# Side-chain swaps in an antibody Fv against a CinA domain protein

The starting design is an antibody Fv that sits against loops and a neighbouring helix of its target, a CinA C-terminal domain-containing protein from Pseudomonadota.

Target sequence: MPDLAFVPGDGNPVTPLERRVIATLAGQGLTVATAESCTAGLIAARLAEVPGSSRVLDRGWIVYANQGKCDELGVSPRVLEQHGAVSRAVVEAMALGALHKSRVDRAVAVTGIAGPGGGAPGKPVGTVWLAVAEEPSPVRCFKLQLSGQRNANRWIASQWGLRLLLDPQGAGSVGP

Starting design: VH: QVQLVQSGAEVKKPGASVKVSCKASGYSFTSYWMHWVRQAPGQGLEWIGKINPDRGTPHFNQKFEDRATLTVDRSTSTVYMELSSLRSEDTAVYYCAKTSLTVLAYWGQGTTVTVSS VL: DIQMTQSPSSLSASVGDRVTITCRTSGNINNWLAWYQQKPGKAPKLLIYNANKLQDAVPSRFSGSGSGTDYTLTISSLQPEDFATYYCQHSTNGKATFGGGTKVEIK

In silico complex, binder last:
């Protein structure tokens, strides 16, 4: 089985990205929240490894099951039925729910199919949707197609979540 | 239904301060940011800043950081915008606004502030 | 910072005309754009969000299009009530910026 040694928080050094996110956002007086499905708390955990992160990271939701997305973040059951959990519509709703329920400045959401199974037509293994929400900007969503093993995909998805928190305008020069 | 009702017109002298109120109804007041936008006569829209009514923490357009103050009275669902050290160029209509989702969809009626010697 | 140029600054048209208003940006803002209508003495009204999505209760003669650095608001058949000034708007880091506006005058 893949060893958890590839998962952050196992004694690995904090990367420059986490430090940059915390330093930049703290300097701007911004607070953030996370809504995580496939990354299951990895974005929040990576942020938490940085000293001083409590000035920036307010809270996170792990909404792994669809019912959790509904109960905790107000994602519509109809949206989940129509589009599936790994979709623009659902990741957008997750980010909005996190933003408005936590009342932070910026929220990031991620849902995806890390593998090795779980792919479907039009949503192969490695499909990940991310969103970032901050008023009064429109919610920004983008899709990744990742090709690694399960934990590599989860790590890379968390990397993009951190980039969205750092620079919502620059991350994922988003195509349709 | 979302309603934003602002205080009445103000006339002020240069160097004074003005405080405009925006009373909100029809939604969960503390769940959404309240935004402020102004418009000088014959000119375009200019964003001043926003405040989260739950946390009380505002963010401003850099132009206004030193002169603007945003405050909240949660018991009356009212946000206040105060602009100090007024100049003639601060003559404008001041609007409060709330988002639908994340986009500014609901606007107050506007408050005319006139700064004249 | 992303700069916005809205054009034309004003135009005159007849009822029934097709009108187009352009908003250009110094960098790619794909889908990061809203359009507002403002009538004299009134607050702005949201027409279009996410570049091409029509706000509720807005007449279907209004549409938004474009991508990248070039965005367009179109009124397919101008009506007398469409006399107004139109603004584009985008946001960076939770701070809004409006275009300079386009005044539409009905002949």
């Amino acid at each position: 089985m893949p060893d958890l040694a590839f998962v952050p928080g196992d004694g690995n050094p904090v990367t420059p990205l986490e430090r940059r996110v915390i330093a930049t956002l703290a300097g701007q007086g911004l607070t953030v929240a996370t809504a995580e499905s496939c990354t299951a708390g990895l974005i929040a955990a990576r942020l938490a490894e940085v000293p001083g992160s409590s000035r920036v990271l307010d809270r996170g939701w792990i909404v792994y099951a669809n019912q959790g997305k509904c109960d905790e973040l107000g994602v519509s059951p109809r949206v989940l039925e129509q589009h599936g959990a790994v979709s623009r519509a659902v990741v957008e709703a997750m980010a909005l729910g996190a933003l408005h329920k936590s009342r932070v400045d910026r929220a990031v959401a991620v849902t995806g199919i890390a593998g090795p199974g779980g792919g479907a037509p039009g949503k192969p293994v490695g499909t990940v949707w991310l969103a970032v929400a901050e008023e009064p900007s429109p919610v920004r969503c983008f899709k990744l197609q990742l090709s690694g093993q399960r934990n590599a995909n989860r790590w890379i998805a968390s990397q993009w979540g951190l980039r969205l928190l750092l620079d919502p305008q620059g991350a994922g020069s988003v195509g349709p | 239904q979302v309603q934003l009702v602002q205080s009445g017109a103000e006339v002020k002298k240069p160097g004074a301060s003005v405080k405009v109120s925006c009373k909100a109804s029809g939604y969960s007041f503390t769940s959404y940011w309240m935004h402020w936008v102004r418009q000088a006569p014959g000119q375009g829209l200019e964003w001043i800043g926003k405040i989260n009514p739950d946390r009380g923490t505002p963010h401003f357009n850099q132009k206004f950081e030193d002169r603007a103050t945003l405050t909240v009275d949660r018991s009356t669902s009212t946000v206040y915008m105060e602009l100090s050290s007024l100049r003639s160029e601060d003559t404008a209509v001041y609007y409060c606004a709330k988002t639908s989702l994340t986009v500014l969809a609901y606007w107050g009626q506007g408050t005319t502030v006139t700064v004249s010697s | 910072d992303i700069q916005m140029t809205q054009s034309p600054s004003s135009l005159s048209a007849s009822v029934g005309d097709r009108v187009t208003i352009t908003c250009r940006t110094s960098g790619n803002i794909n889908n990061w754009l809203a359009w507002y209508q403002q009538k004299p003495g009134k607050a702005p009204k949201l027409l279009i969000y996410n570049a091409n999505k029509l706000q509720d209760a807005v007449p279907s003669r209004f549409s938004g299009s474009g991508s990248g650095t070039d965005y367009t608001l179109t009124i397919s058949s101008l009506q007398p009530e469409d006399f107004a000034t139109y603004y584009c708007q985008h946001s960076t880091n939770g701070k809004a910026t409006f275009g300079g506006g386009t005044k539409v005058e009905i002949k």

Numbering is sequential along each chain. Binder residues are marked VH or VL, and the rest belong to the target.

At the centre, VH W33, VH H35, VH K50 and VH T99 gather around target E135, while VH L104 and VH V103 rest on P136 and P138. To one side, CDR-H2 meets D58, R103 and D105, and VH L101 reaches the helix at L96 and H100. To the other, VL W32 lies against R140 and Q169.

All structures and outcomes here are computed predictions, not measurements. Each mutant is compared with its parent, the best design so far.

## VL G94S

Relative to the parent, VL G94S is predicted to bind far worse. This CDR-L3 glycine only grazes target E134 through S137, yet with serine the Fv has no reliable placement. The loop may need glycine's small size or backbone freedom.

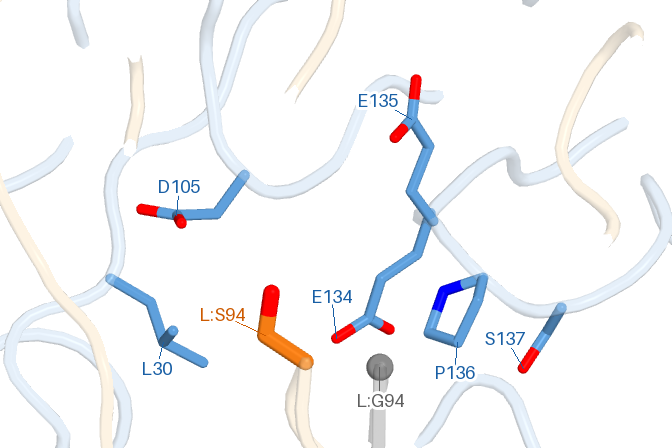
VL G94S near target E134 through S137, with the old residue gray, the new orange and the target blue. Only one of the repeated predictions is pictured each time, with dashes for its possible hydrogen bonds; the text goes by what most predictions agree on, which may be fewer bonds.

## VL W32F

For VL W32F, the predicted outcome is a much looser binder. The CDR-L1 tryptophan lies against target R140 and Q169. Phenylalanine keeps an aromatic ring but gives up surface and a hydrogen-bond donor. Either could matter, though the mutant's pose is too uncertain to tell.

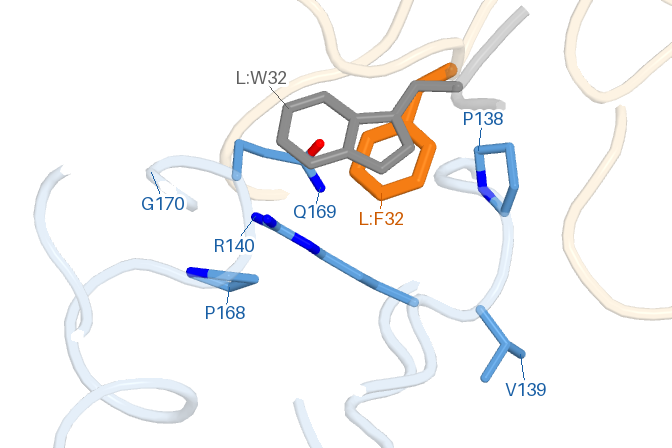
VL W32F beside target P138, R140 and Q169.

## VH N52D and VL N30M

Introducing VH N52D and VL N30M sharply lowers predicted affinity. In the parent, VH N52 hydrogen-bonds to the backbone of target R103, and VL N30 brushes V174 and G175. The mutant has no dependable pose. Aspartate cannot donate a hydrogen bond as asparagine does, but the methionine could also be responsible.

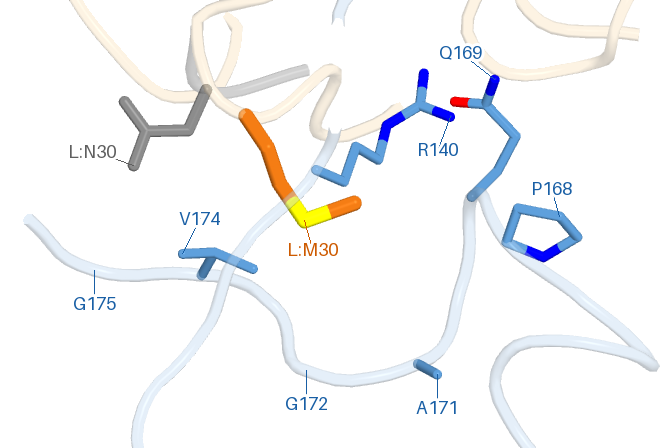
VL N30M, overlaid on the parent's pose, near target R140, V174 and G175.

## VH R55Q

Compared with the parent, VH R55Q is expected to bind far worse. The CDR-H2 arginine forms a salt bridge with target D58 and hydrogen-bonds to the backbones of S102 and R103. Shorter, neutral glutamine leaves the placement unresolved, suggesting that these contacts outweigh any repulsion from nearby R59.

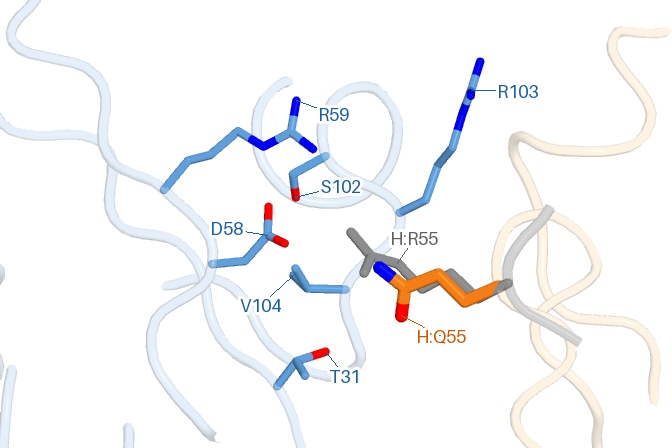
VH R55Q, overlaid on the parent's pose, with target D58, R59, S102 and R103.

## VL N93I

VL N93I gives a much looser binder in the prediction. The CDR-L3 asparagine skims target R106, E134, P168 and Q169, and no clear pose emerges with isoleucine. A branched hydrophobe may suit these mostly polar surroundings poorly, but such light contacts do not explain so large a loss.

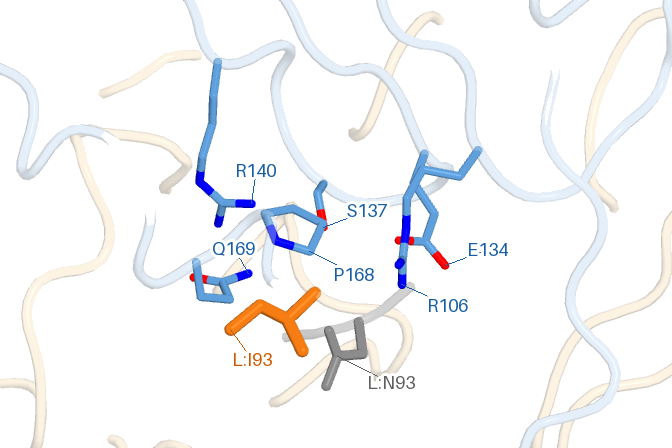
VL N93I, overlaid on the parent's pose, near target R106, E134 and Q169.

## VL W32L and VL G94H

Introducing VL W32L and VL G94H greatly reduces computed affinity. Leucine replaces the broad ring lying on target R140 and Q169, histidine adds bulk beside E134 through S137, and the Fv cannot be placed reliably. Both positions have already proved sensitive alone, so either swap could account for this.

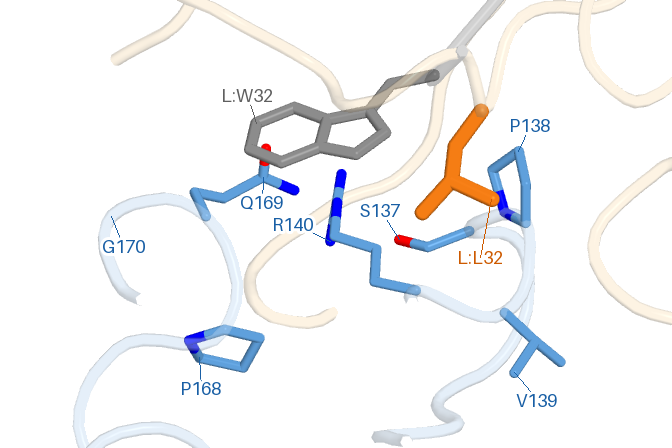
VL W32L, overlaid on the parent's pose, beside target P138, R140 and Q169.

## VH W33H

Relative to the parent, VH W33H is predicted to bind far better. Histidine keeps this CDR-H1 position's packing on target D105 and E135, adds a hydrogen bond to D105, and bonds to E135 through its backbone. A compact polar ring plausibly suits these acidic neighbours.

Nearby, VH T30 gains contact with R103 and VH S31 with H100, while VH H59 loses its bond to D105. This mutant becomes the parent.

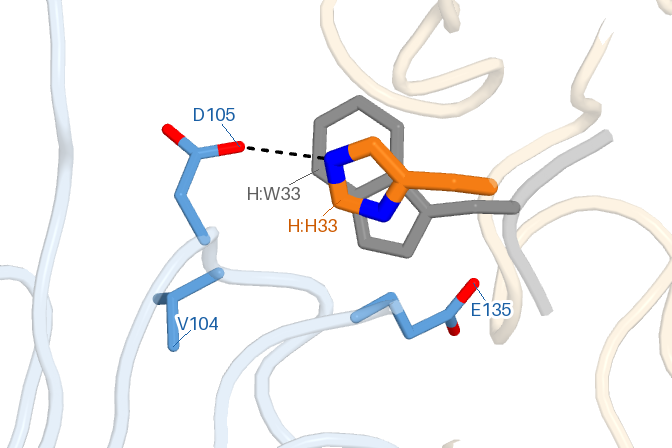
VH W33H with target V104, D105 and E135.

## VH H59W and VL N93Q

With VH H59W and VL N93Q, the expected result is much looser binding. In this parent, VH H59 bonds to the backbone of target Q28 and rests on L30, while VL N93 grazes E134, D167 and Q169. Both replacements are larger and might crowd the interface, but the mutant yields no trustworthy pose to check.

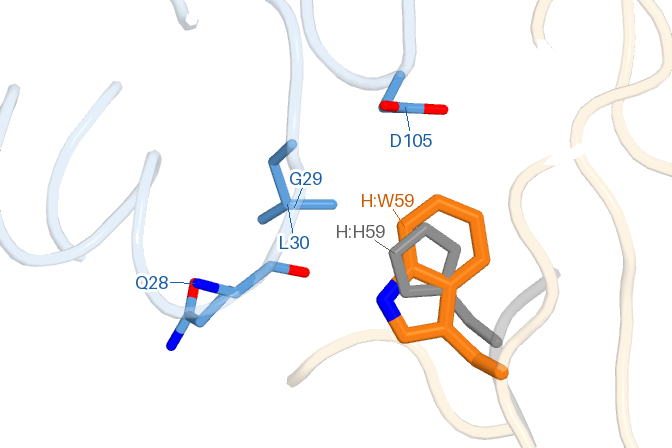
VH H59W, overlaid on the parent's pose, near target Q28, L30 and D105.

## VH H33W and VL W32N

Introducing VH H33W and VL W32N raises predicted affinity. The restored VH W33 still lies on target D105 and E135, but trades histidine's bond to D105 for one to the V104 backbone. VL N32 gives up packing on R140, P168 and Q169, keeps P138 and hydrogen-bonds to S137. Elsewhere, VL N30 gains a backbone bond to R140 and VH H59 regains D105, although some VH contacts with H100, R103 and D105 disappear.

This mutant becomes the parent. It differs from the start only by VL W32N, so that swap accounts for its advantage over the start. Given phenylalanine's result, the benefit probably comes from polar bonding more than from smaller size.

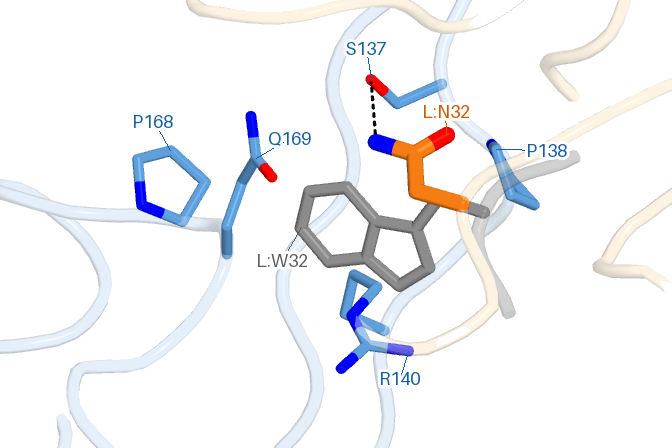
VL W32N with target S137, P138, R140 and Q169.

## VH T30W and VL G94I

Against the new parent, VH T30W with VL G94I is predicted to bind far worse. VH T30 only brushes target R103, whereas the VL G94 backbone now bonds to E134. The mutant's placement is uncertain. A need for glycine would fit again, though the added tryptophan may contribute.

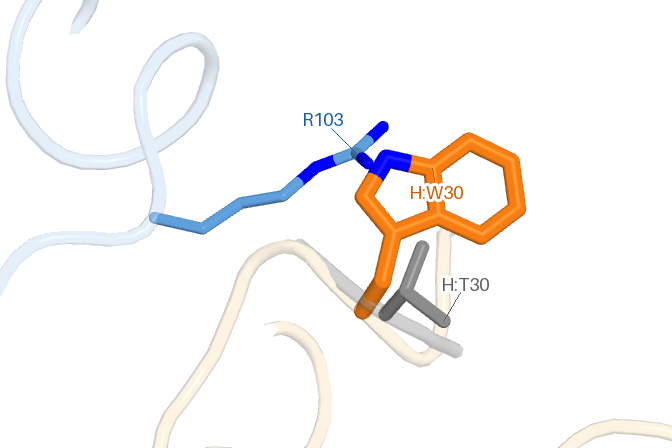
VH T30W, overlaid on the parent's pose, beside target R103.

## VH L101Y and VH V103T

For VH L101Y with VH V103T, the modelled outcome is a much looser binder. In CDR-H3, tyrosine still meets target L96 but loses leucine's backbone bond to H100. Threonine gives up valine's packing on P138 and merely grazes P136. The VH W33 backbone bond to E135 also goes. This loop seems to prefer aliphatic side chains, although the swaps cannot be judged separately.

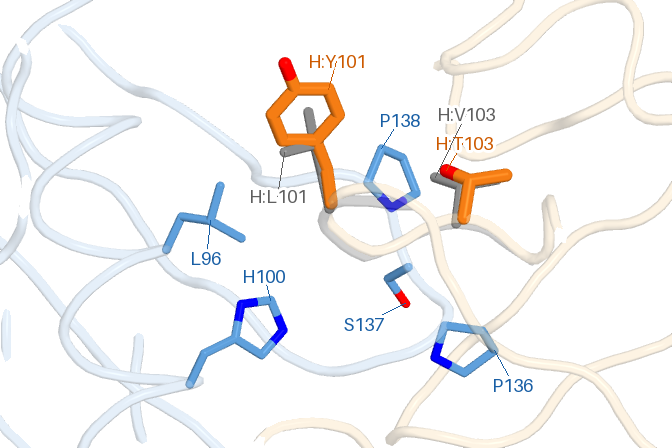
VH L101Y and VH V103T with target L96, H100, P136 and P138.

## VH T30D and VH S31N

Introducing VH T30D and VH S31N leaves predicted affinity about unchanged. Aspartate, like threonine, hardly reaches target R103. Asparagine turns serine's glancing contacts into packing on H100 and a hydrogen bond to R103. However, VH N52 loses its bond to the R103 backbone and VH W33 its backbone bond to E135, so gains and losses may cancel. The parent stays.

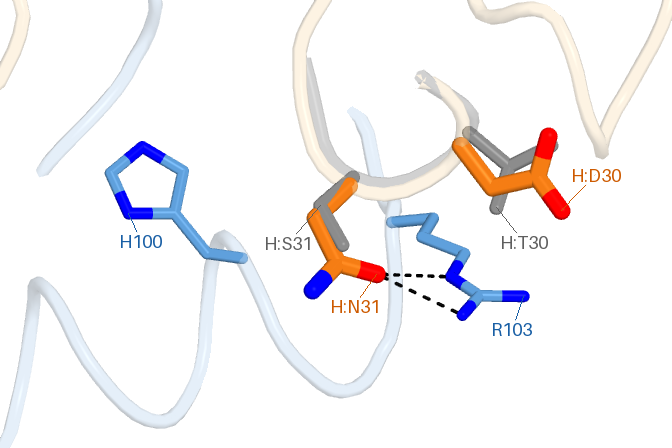
VH T30D and VH S31N beside target H100 and R103.

## VH Y32K and VH N52W

Relative to the parent, VH Y32K with VH N52W is expected to bind worse. Lysine rests on target H100 as tyrosine does. Tryptophan lies against H100 and R103 but lacks asparagine's bond to the R103 backbone. Backbone bonds from VH W33 to E135 and VH L101 to H100 also vanish, and the extra packing apparently fails to compensate.

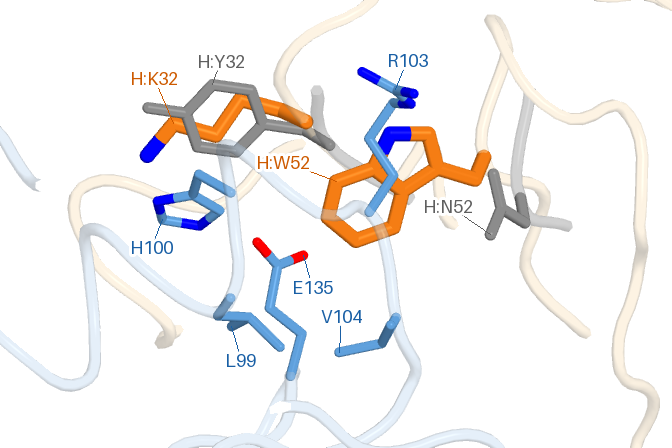
VH Y32K and VH N52W with target H100, R103 and E135.

## VL S91I

VL S91I comes out as a much looser binder in the prediction. This CDR-L3 serine nestles against target P136 and hydrogen-bonds to both the backbone and side chain of S137. Isoleucine gives no settled pose, plausibly because it removes the hydroxyl and adds bulk at close quarters.

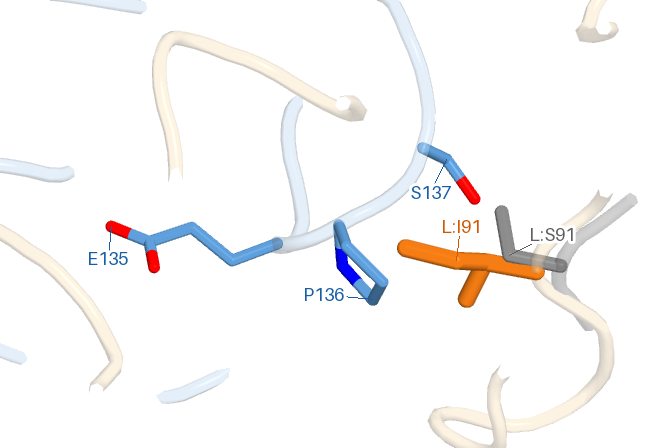
VL S91I, overlaid on the parent's pose, with target E135, P136 and S137.

## VH D54Y and VH P58A

Introducing VH D54Y and VH P58A increases predicted affinity. Tyrosine gives up aspartate's salt bridge with target R103 but still lies against that residue, and the VH T30 backbone gains a bond to it. Aromatic rings often pair well with arginine. Neither proline nor alanine at VH 58 makes steady target contact, but that swap could relax CDR-H2, so neither change earns sole credit. Both pass into the parent.

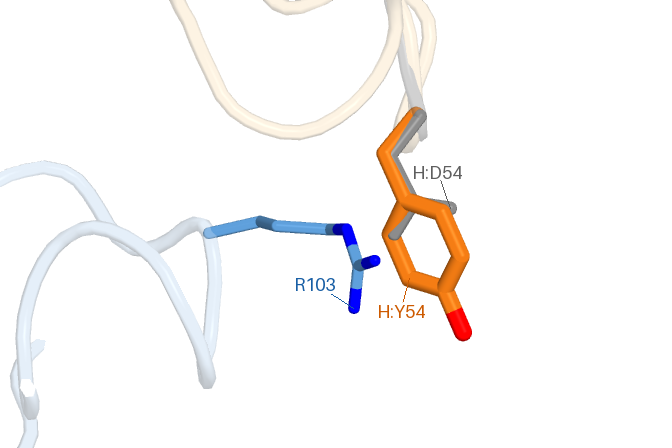
VH D54Y beside target R103.

## VH L104F

Compared with the parent, VH L104F is predicted to bind far worse. Both side chains rest on target P136, but in the mutant VH L101 loses its packing on L96 and its bond to H100, and VL N30 loses its backbone bond to R140. The larger ring probably shifts CDR-H3 and its neighbours. The swap is not kept.

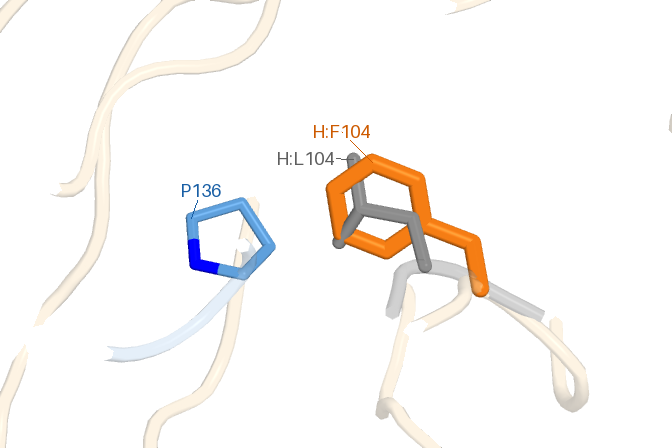
VH L104F against target P136.

## The resulting design

The best design in the series carries VH D54Y, VH P58A and VL W32N. It is predicted to bind far better than the start, with a confidently modelled interface.

Final design: VH: QVQLVQSGAEVKKPGASVKVSCKASGYSFTSYWMHWVRQAPGQGLEWIGKINPYRGTAHFNQKFEDRATLTVDRSTSTVYMELSSLRSEDTAVYYCAKTSLTVLAYWGQGTTVTVSS VL: DIQMTQSPSSLSASVGDRVTITCRTSGNINNNLAWYQQKPGKAPKLLIYNANKLQDAVPSRFSGSGSGTDYTLTISSLQPEDFATYYCQHSTNGKATFGGGTKVEIK

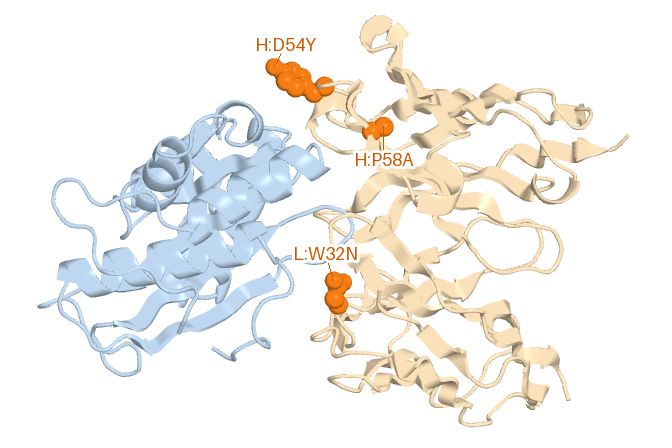
The final complex, with the target pale blue, the binder pale orange and side chains that differ from the start as orange spheres.

## What this target wants

The predictions favor a close fit around target E135 through P138. VH H35, VH K50 and VH T99 supply hydrogen bonds to E135, while aliphatic VH V103 and VH L104 cover the prolines. Small polar side chains, VL N32 and VL S91, suit S137. At VH 33, a ring lies on D105 and E135; histidine outranks tryptophan in the starting background but is untested alongside VL N32.

Around target R103, the favored set is VH R55 reaching D58, VH N52 bonding to the backbone, and VH Y54, tested only together with VH A58. VH L101 holds the neighbouring helix.

The predictions argue against replacing VL G94, removing the charge of VH R55, placing isoleucine at VL 91 or VL 93, and using phenylalanine at VL 32 or VH 104. Added bulk is disfavored where it costs the surrounding hydrogen bonds.